# Nanobody mutations against a Pontibacter helix-turn-helix protein

The target is a helix-turn-helix protein from Pontibacter, or possibly one domain of it.

Target sequence: MIFVIVSSCSVVKQREELLKALGIKIKEARIAKGLSHVQLASEADIAVSQVWRIETGKVNVTVVTLYAIADALDVSIYELLDSSRRGI

Starting nanobody, numbered sequentially along the chain: QVQLQESGGGLVQAGGSLRLSCAASGSISSDYLMTWYRQAPGKQREWVATMTDDGEKSYASSVEGRFTLSRDNAKNTVYLQMNSLKPEDTAVYYCNLFDDLDDYWGQGTQVTVSS

Predicted complex (target, then binder):
Amino acid sequence: MIFVIVSSCSVVKQREELLKALGIKIKEARIAKGLSHVQLASEADIAVSQVWRIETGKVNVTVVTLYAIADALDVSIYELLDSSRRGI
Amino acid sequence: QVQLQESGGGLVQAGGSLRLSCAASGSISSDYLMTWYRQAPGKQREWVATMTDDGEKSYASSVEGRFTLSRDNAKNTVYLQMNSLKPEDTAVYYCNLFDDLDDYWGQGTQVTVSS
């Protein structure tokens, strides 16, 4: 017996894609600045695990944390949020 | 559950080399971050080096150029090659691994560098 799960799966996938896209932007900015995960964590005053989980899209980062990361990276928060993929 | 086991520590003269291993038992995620820390007696734990599953590596300035990370995925093992050892490298070395939801620590391996 096979069932199709449609609506809640689609919303979860869209959220996951947005968080992954944000994480990629953060990672790119961190590497461009030459910072390790540990150094960014220290600069942003968050746990090392949080930096890595944010960069890999595993957590829904708070706005306050995102501002701290942007400040540590010396980039605009808008540069980090400039992810435009809208999935189905 | 994942368990980490460090090995390869010991006594070595200054200028010598050791290779530490951090072996994971159990099933780990394909995404992970592995870090070496060290702690000397009476000092705070200090970051040494970090490797991600996709091969990004970083090192503390005190060890850069002397320590090198590598891995053997078939053995679920990450290595820390420590060259040009100095007495100030004397510490217990711990491996730490983050995967999707959890963090794991080994029990540590002693490295002692005599002058």

All structures and binding outcomes here are computational estimates, and none has been measured.

## Step 1: Y32W

Once Y32W is in the sequence, predicted affinity is higher. In the binder's CDR1, Tyr32 only grazes target Trp52, and the larger Trp32 does the same, while binder Asp99 loses its backbone hydrogen bond to target Arg53. These contacts do not explain the gain. The variant becomes the template, the best design so far and the basis for further mutations.

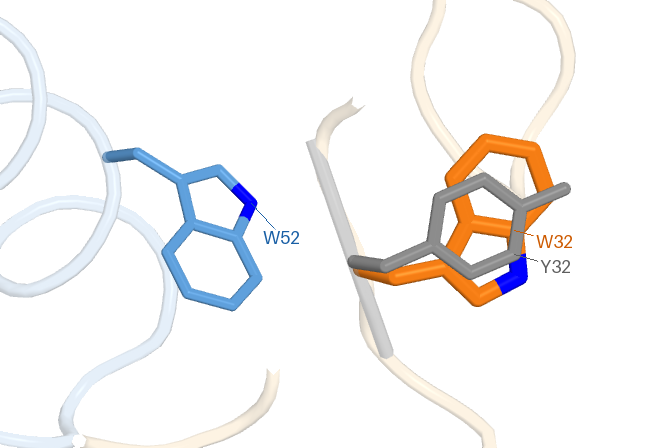
Y32W beside target Trp52, with the old side chain gray, the new one orange and target residues blue. Only one of the repeated predictions is pictured each time, with dashes for its possible hydrogen bonds; the discussion ignores those that don't recur across predictions.

## Step 2: T50W + S58Y

With T50W + S58Y, the binder is modelled to bind far more loosely than the template. In CDR2, Thr50 lightly touches target Val38 and Ser58 lightly touches target Ser36. With aromatic rings at both positions, no reliable bound arrangement emerges. Crowding is a plausible cause, though this pair cannot assign it to either mutation. Both are dropped.

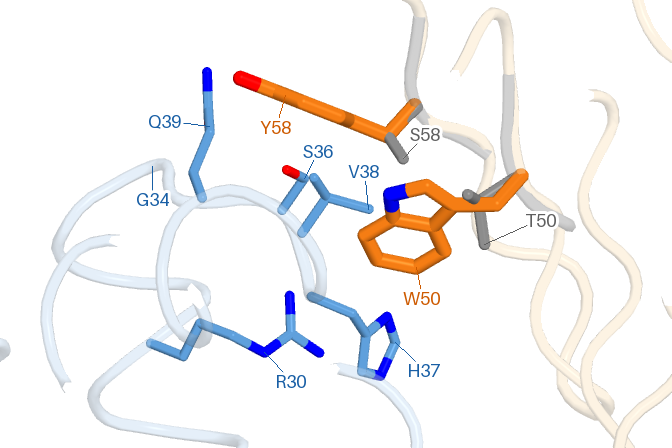
T50W + S58Y laid onto the template's pose, near target Ser36, His37 and Val38.

## Step 3: F98V + D99Q + D103E

Carrying F98V + D99Q + D103E, the binder is expected to attach more firmly. In CDR3, Val98 keeps the contacts Phe98 makes with target Ser49 and Trp52 but no longer reaches target Val48. Gln99, like Asp99, just brushes Trp52. Asp103 forms a salt bridge with target Arg53, whereas Glu103 only skims Ser49 and Arg53.

The gain thus comes despite lost contacts. A smaller residue at 98 may let the loop settle better, but no mutation can be credited alone. All three enter the template.

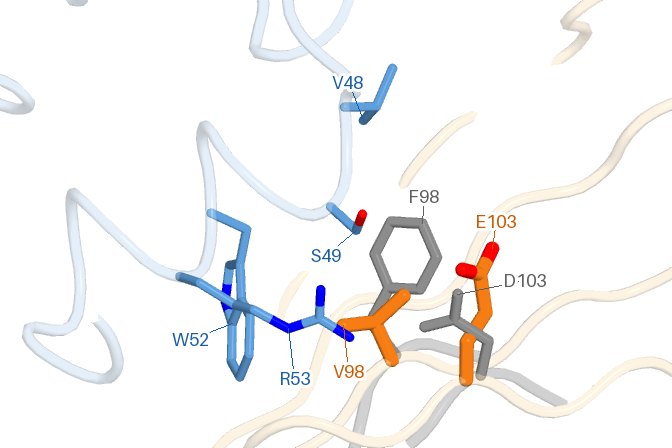
F98V and D103E with target Val48, Ser49, Trp52 and Arg53.

## Step 4: V98E

Once V98E is in place, computed affinity is far lower. Binder Val98 rests against target Ser49 and Trp52, and the glutamate variant cannot be placed on the target with confidence. Burying a carboxylate there probably costs more in lost hydration than the nearby target Arg53 can repay. Val98 stays.

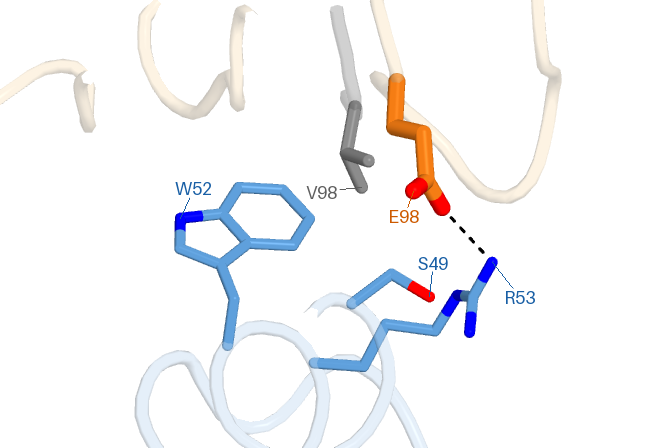
V98E near target Ser49, Trp52 and Arg53.

## Step 5: T50F + E56Y

As for T50F + E56Y, the prediction is much looser binding. Binder Thr50 sits at the edge of target Val38, and binder Glu56 pairs with target Arg30. The variant has no dependable pose. Tyrosine removes the charge that the salt bridge needs and phenylalanine adds bulk at 50, so either could be responsible. The template is unchanged.

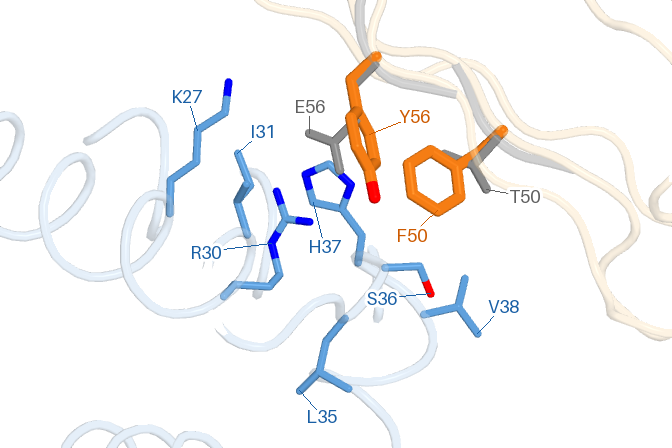
T50F + E56Y laid onto the template's pose, near target Arg30, His37 and Val38.

## Step 6: W32I + L33E + L101W

Carrying W32I + L33E + L101W, the binder is predicted to attach far less firmly. In the template, Trp32 grazes target Trp52, Leu33 lies against target His37 and Trp52, and the Leu101 backbone hydrogen-bonds to target Arg53. The model finds no convincing complex for the variant. A charge in place of Leu33 is a likely liability, but the effects cannot be separated, and none of the mutations is kept.

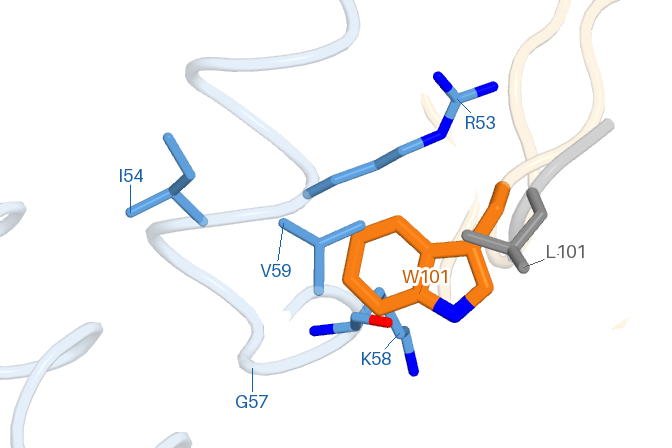
L101W laid onto the template's pose, near target Arg53, Lys58 and Val59.

## Step 7: L33Q

Once L33Q is in the sequence, modelled affinity is lower. Binder Leu33 contacts both target His37 and Trp52, while Gln33 keeps only Trp52. Glutamine is similar in size but ends in a polar amide, which suggests that a branched hydrocarbon is better suited to spanning these rings. Leu33 remains.

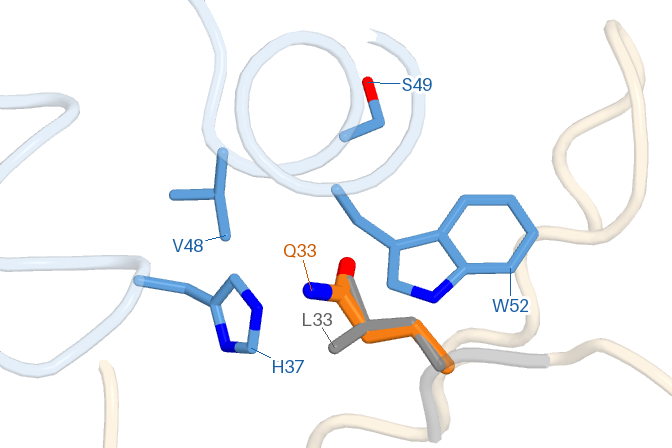
L33Q with target His37, Val48, Ser49 and Trp52.

## Step 8: T52V

With T52V, the binder is expected to bind about as tightly as the template. Threonine and valine at this CDR2 position both make only glancing contact with target His37 and Trp52. Elsewhere, the binder's framework Trp47 gains contact with target Ser36, to no evident benefit. The swap preserves shape, so the threonine hydroxyl seems to contribute little. The template keeps Thr52.

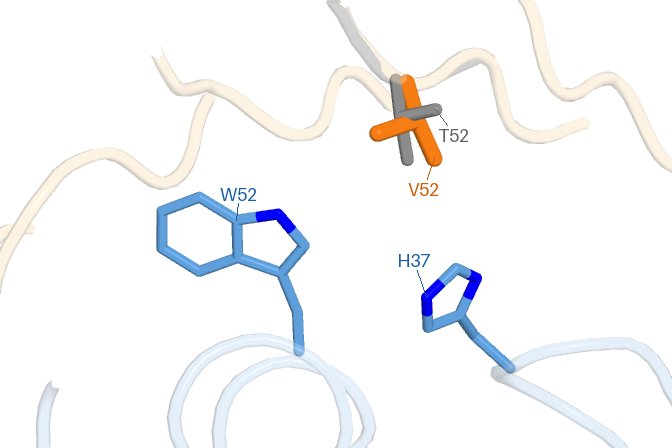
Binder mutation T52V beside target His37 and Trp52.

## Step 9: V98W

Carrying V98W, the binder is computed to attach much less firmly. Trp98 still meets target Ser49 and Trp52, as Val98 does, but binder Asp100, Leu101 and Asp102 all lose their backbone hydrogen bonds to target Arg53. The large indole probably pushes CDR3 out of position, preserving the local packing at the expense of the loop's hold on the arginine. The mutation is discarded.

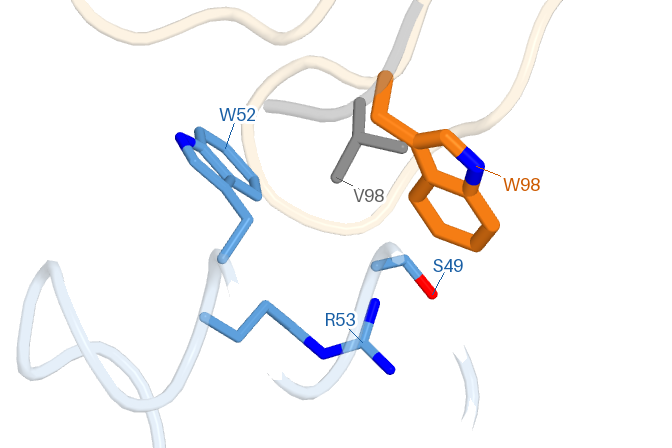
V98W with target Ser49, Trp52 and Arg53.

## Step 10: V98E + D102W

Once V98E + D102W is introduced, predicted affinity is far lower. The template's Val98 contacts target Ser49 and Trp52, and its Asp102 backbone bonds to target Arg53, but the variant's placement is unreliable. V98E alone has the same effect in step 4, so this shows only that D102W does not rescue it. Neither is carried forward.

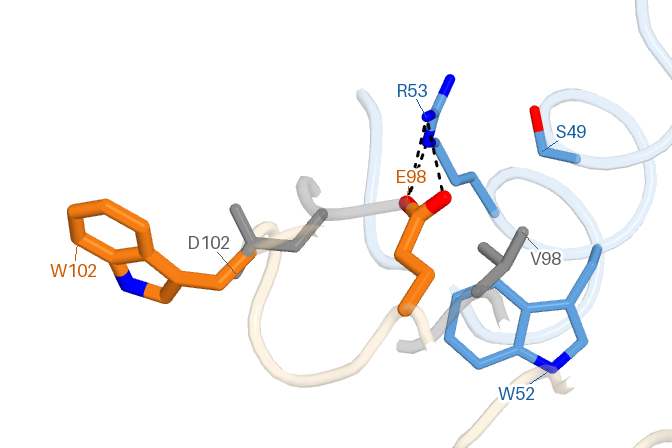
V98E + D102W near target Ser49, Trp52 and Arg53.

## Step 11: D31E + T52H + V98I

For D31E + T52H + V98I, the model predicts looser binding. Binder Glu31 keeps Asp31's packing against target Trp52 and its salt bridge to target Lys58. Binder His52 goes beyond threonine's light touch, pressing against target His37 and hydrogen-bonding to target Trp52. Ile98 adds target Val48 to the contacts Val98 makes. Meanwhile, binder Asp100 loses its salt bridge to Lys58.

The added contacts bring no net gain, perhaps because larger side chains strain the fit, though the cause is not isolated. The template stands.

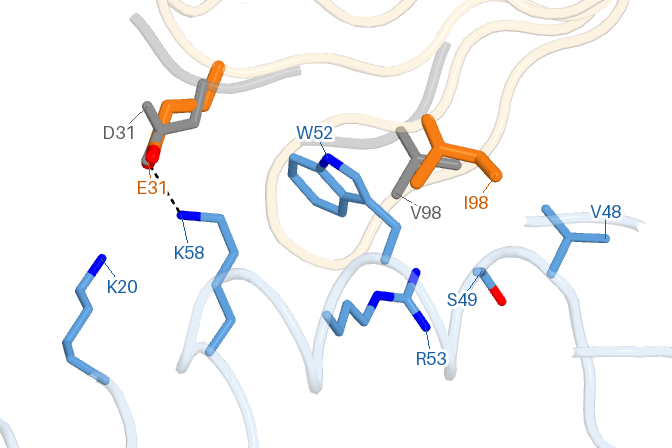
D31E and V98I with target Val48, Ser49, Trp52 and Lys58.

## Step 12: T50W

Carrying T50W alone, the binder is expected to attach far less firmly. Where Thr50 just reaches target Val38, Trp50 lies against both His37 and Val38, yet binder Asp102 loses its backbone hydrogen bond to target Arg53. The ring may act as a wedge that shifts the binder. Excess bulk at 50 would also fit steps 2 and 5. Thr50 stays.

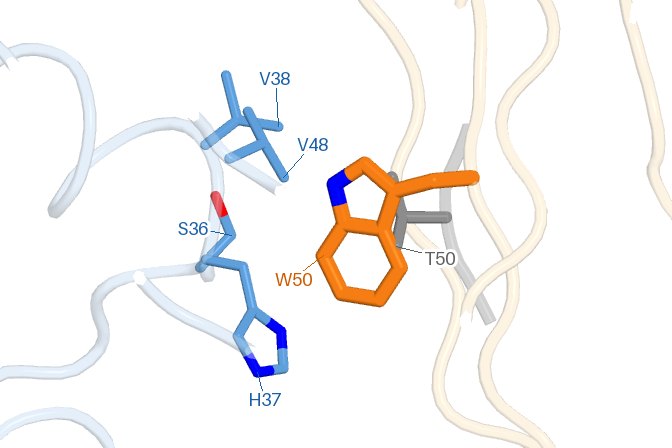
T50W with target Ser36, His37, Val38 and Val48.

## Step 13: L33G

Once L33G is in the sequence, computed affinity is much lower. Glycine removes the binder side chain that spans target His37 and Trp52, and no trustworthy pose remains. The penalty exceeds that of glutamine, which still touches Trp52, suggesting that filling this space matters as well as being nonpolar. Added backbone flexibility may also contribute. Leu33 is retained.

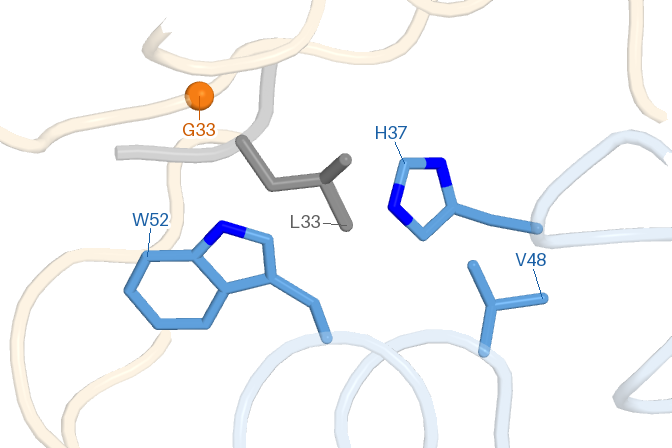
L33G laid onto the template's pose, near target His37, Val48 and Trp52.

## Step 14: D31Y + L33Y

With D31Y + L33Y, the binder is modelled to bind far more loosely. Its Asp31 normally touches target Trp52 and pairs with target Lys58, while its Leu33 contacts target His37 and Trp52. The double tyrosine variant yields no credible complex. Losing the acid at 31, overfilling the space at 33, or both could account for this. Both mutations are dropped.

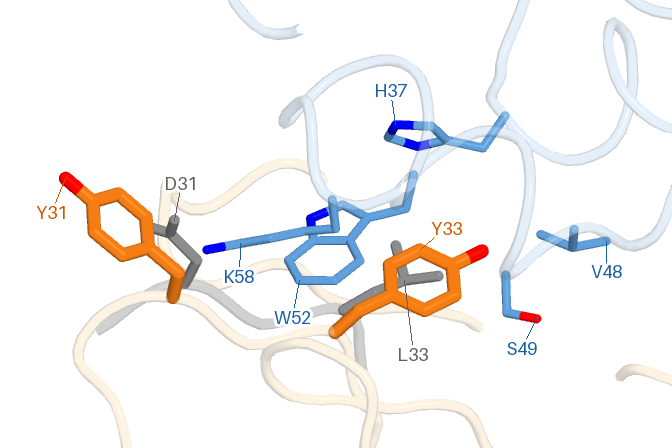
D31Y + L33Y near target His37, Trp52 and Lys58.

## Step 15: E56S

Carrying E56S, the binder is predicted to attach less firmly. Its Glu56 forms a salt bridge with target Arg30, whereas the short, neutral Ser56 makes no lasting contact. Binder Trp47 gains contact with target Ser36, which does not compensate. This single mutation suggests that the charge pair is useful, and Glu56 stays.

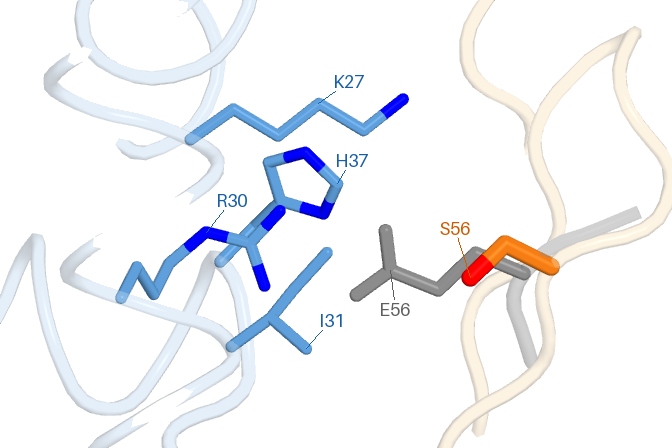
E56S with target Lys27, Arg30, Ile31 and His37.

## Step 16: W32Y + L101I

Once W32Y + L101I is in place, expected affinity is lower. Binder Tyr32 brushes target Trp52 as Trp32 does, and Ile101 keeps Leu101's backbone hydrogen bond to target Arg53, but neighbouring Asp102 loses its own. Undoing step 1 may cost its benefit, and isoleucine's branching close to the backbone may distort CDR3. Their shares are unknown, and neither is adopted.

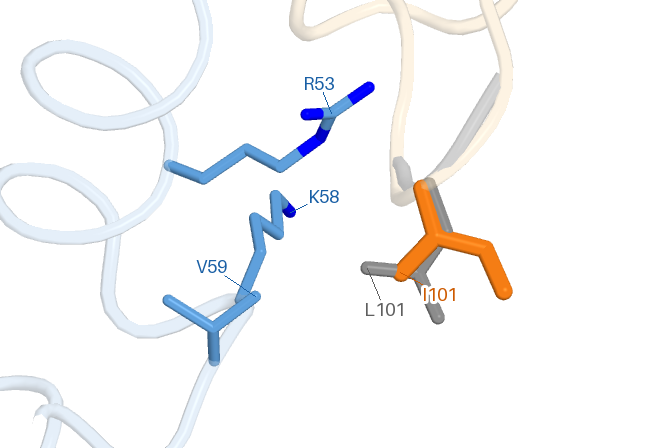
L101I with target Arg53, Lys58 and Val59.

## Step 17: D31E + M34L

As for D31E + M34L, the prediction is tighter binding. Binder Glu31 preserves Asp31's contact with target Trp52 and its salt bridge to target Lys58. Neither Met34 nor Leu34 touches the target consistently. Binder Asp100 loses its salt bridge to Lys58, as in step 11, so that pairing appears dispensable.

The contacts do not account for the gain. The longer acid may reach Lys58 more comfortably, or Leu34 may support CDR1 from within. Both mutations join the template.

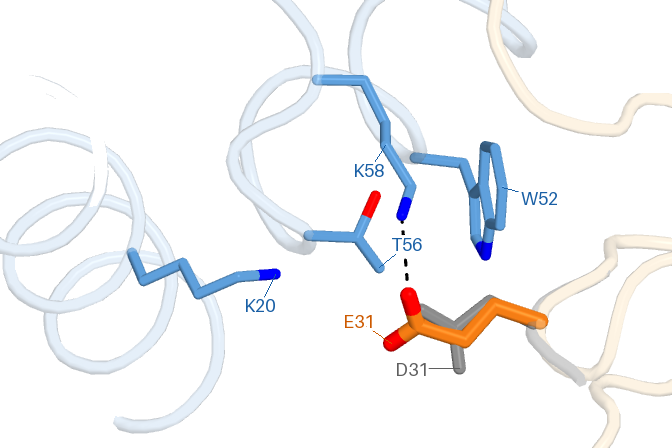
D31E with target Lys20, Trp52, Thr56 and Lys58.

## Step 18: I28V

Carrying I28V, the binder is expected to attach about as firmly as the template. Neither Ile28 nor Val28 in CDR1 makes persistent contact with the target, so trimming a methyl group here plausibly matters little. The template keeps Ile28.

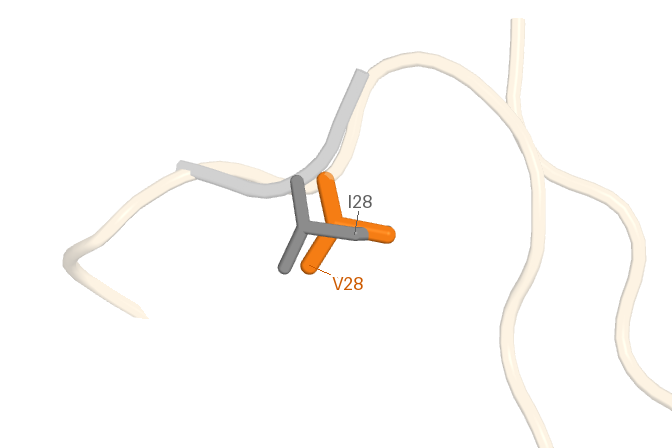
I28V, with no target residue close enough to be drawn.

## Step 19: I28V + K57L

Once I28V + K57L is in the sequence, predicted affinity is essentially unchanged. Binder positions 28 and 57 have no sustained target contact before or after. Since I28V alone is also neutral, the charge of Lys57 in CDR2 seems unimportant, unlike that of neighbouring Glu56. The template stays as it is.

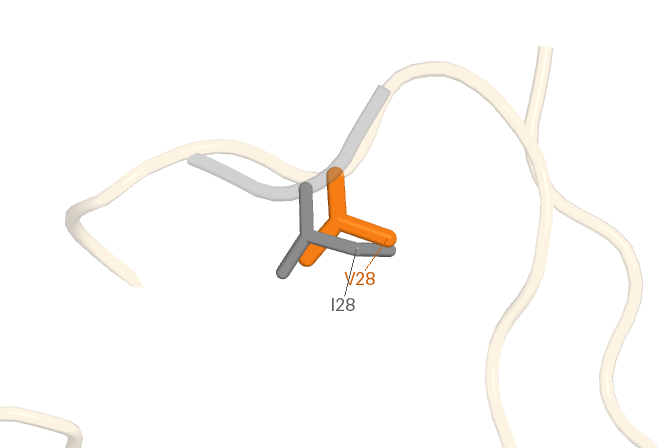
I28V, which has no target residue near enough to show.

## The resulting design

The best design overall is the template from step 17, carrying D31E + Y32W + M34L + F98V + D99Q + D103E. It is predicted to bind far better than the starting nanobody, and its interface is modelled with confidence.

Final sequence: QVQLQESGGGLVQAGGSLRLSCAASGSISSEWLLTWYRQAPGKQREWVATMTDDGEKSYASSVEGRFTLSRDNAKNTVYLQMNSLKPEDTAVYYCNLVQDLDEYWGQGTQVTVSS

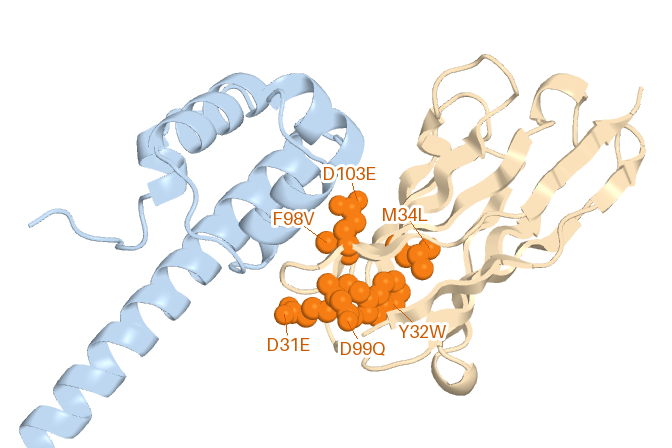
The final complex, with the target pale blue, the binder pale orange and side chains that differ from the start shown as orange spheres.

## What the predictions favor for this target

The predictions favor compact, nonpolar side chains around target Trp52. Leucine suits binder position 33, where it also contacts target His37, and valine suits position 98, where it also contacts target Ser49. Tryptophan is preferred to tyrosine at binder position 32, although its contact is slight. The binder's Trp47, never mutated here, lies against target Val38.

Around this patch, the favored design meets basic target residues with acids: binder Glu31 pairs with Lys58, Glu56 with Arg30, and Asp54, also untested, with Lys27. Target Arg53 is held by the backbone of binder residues 100 to 102, so the shape of CDR3 is worth preserving.

The changes to avoid are glutamine or glycine at binder position 33, glutamate or tryptophan at 98, large aromatics at 50, and loss of the acid at 56. Conservative changes at 28 and 52, and leucine at 57, appear neutral. Added contact is a poor guide to predicted affinity here, especially when it costs CDR3 its hydrogen bonds to target Arg53.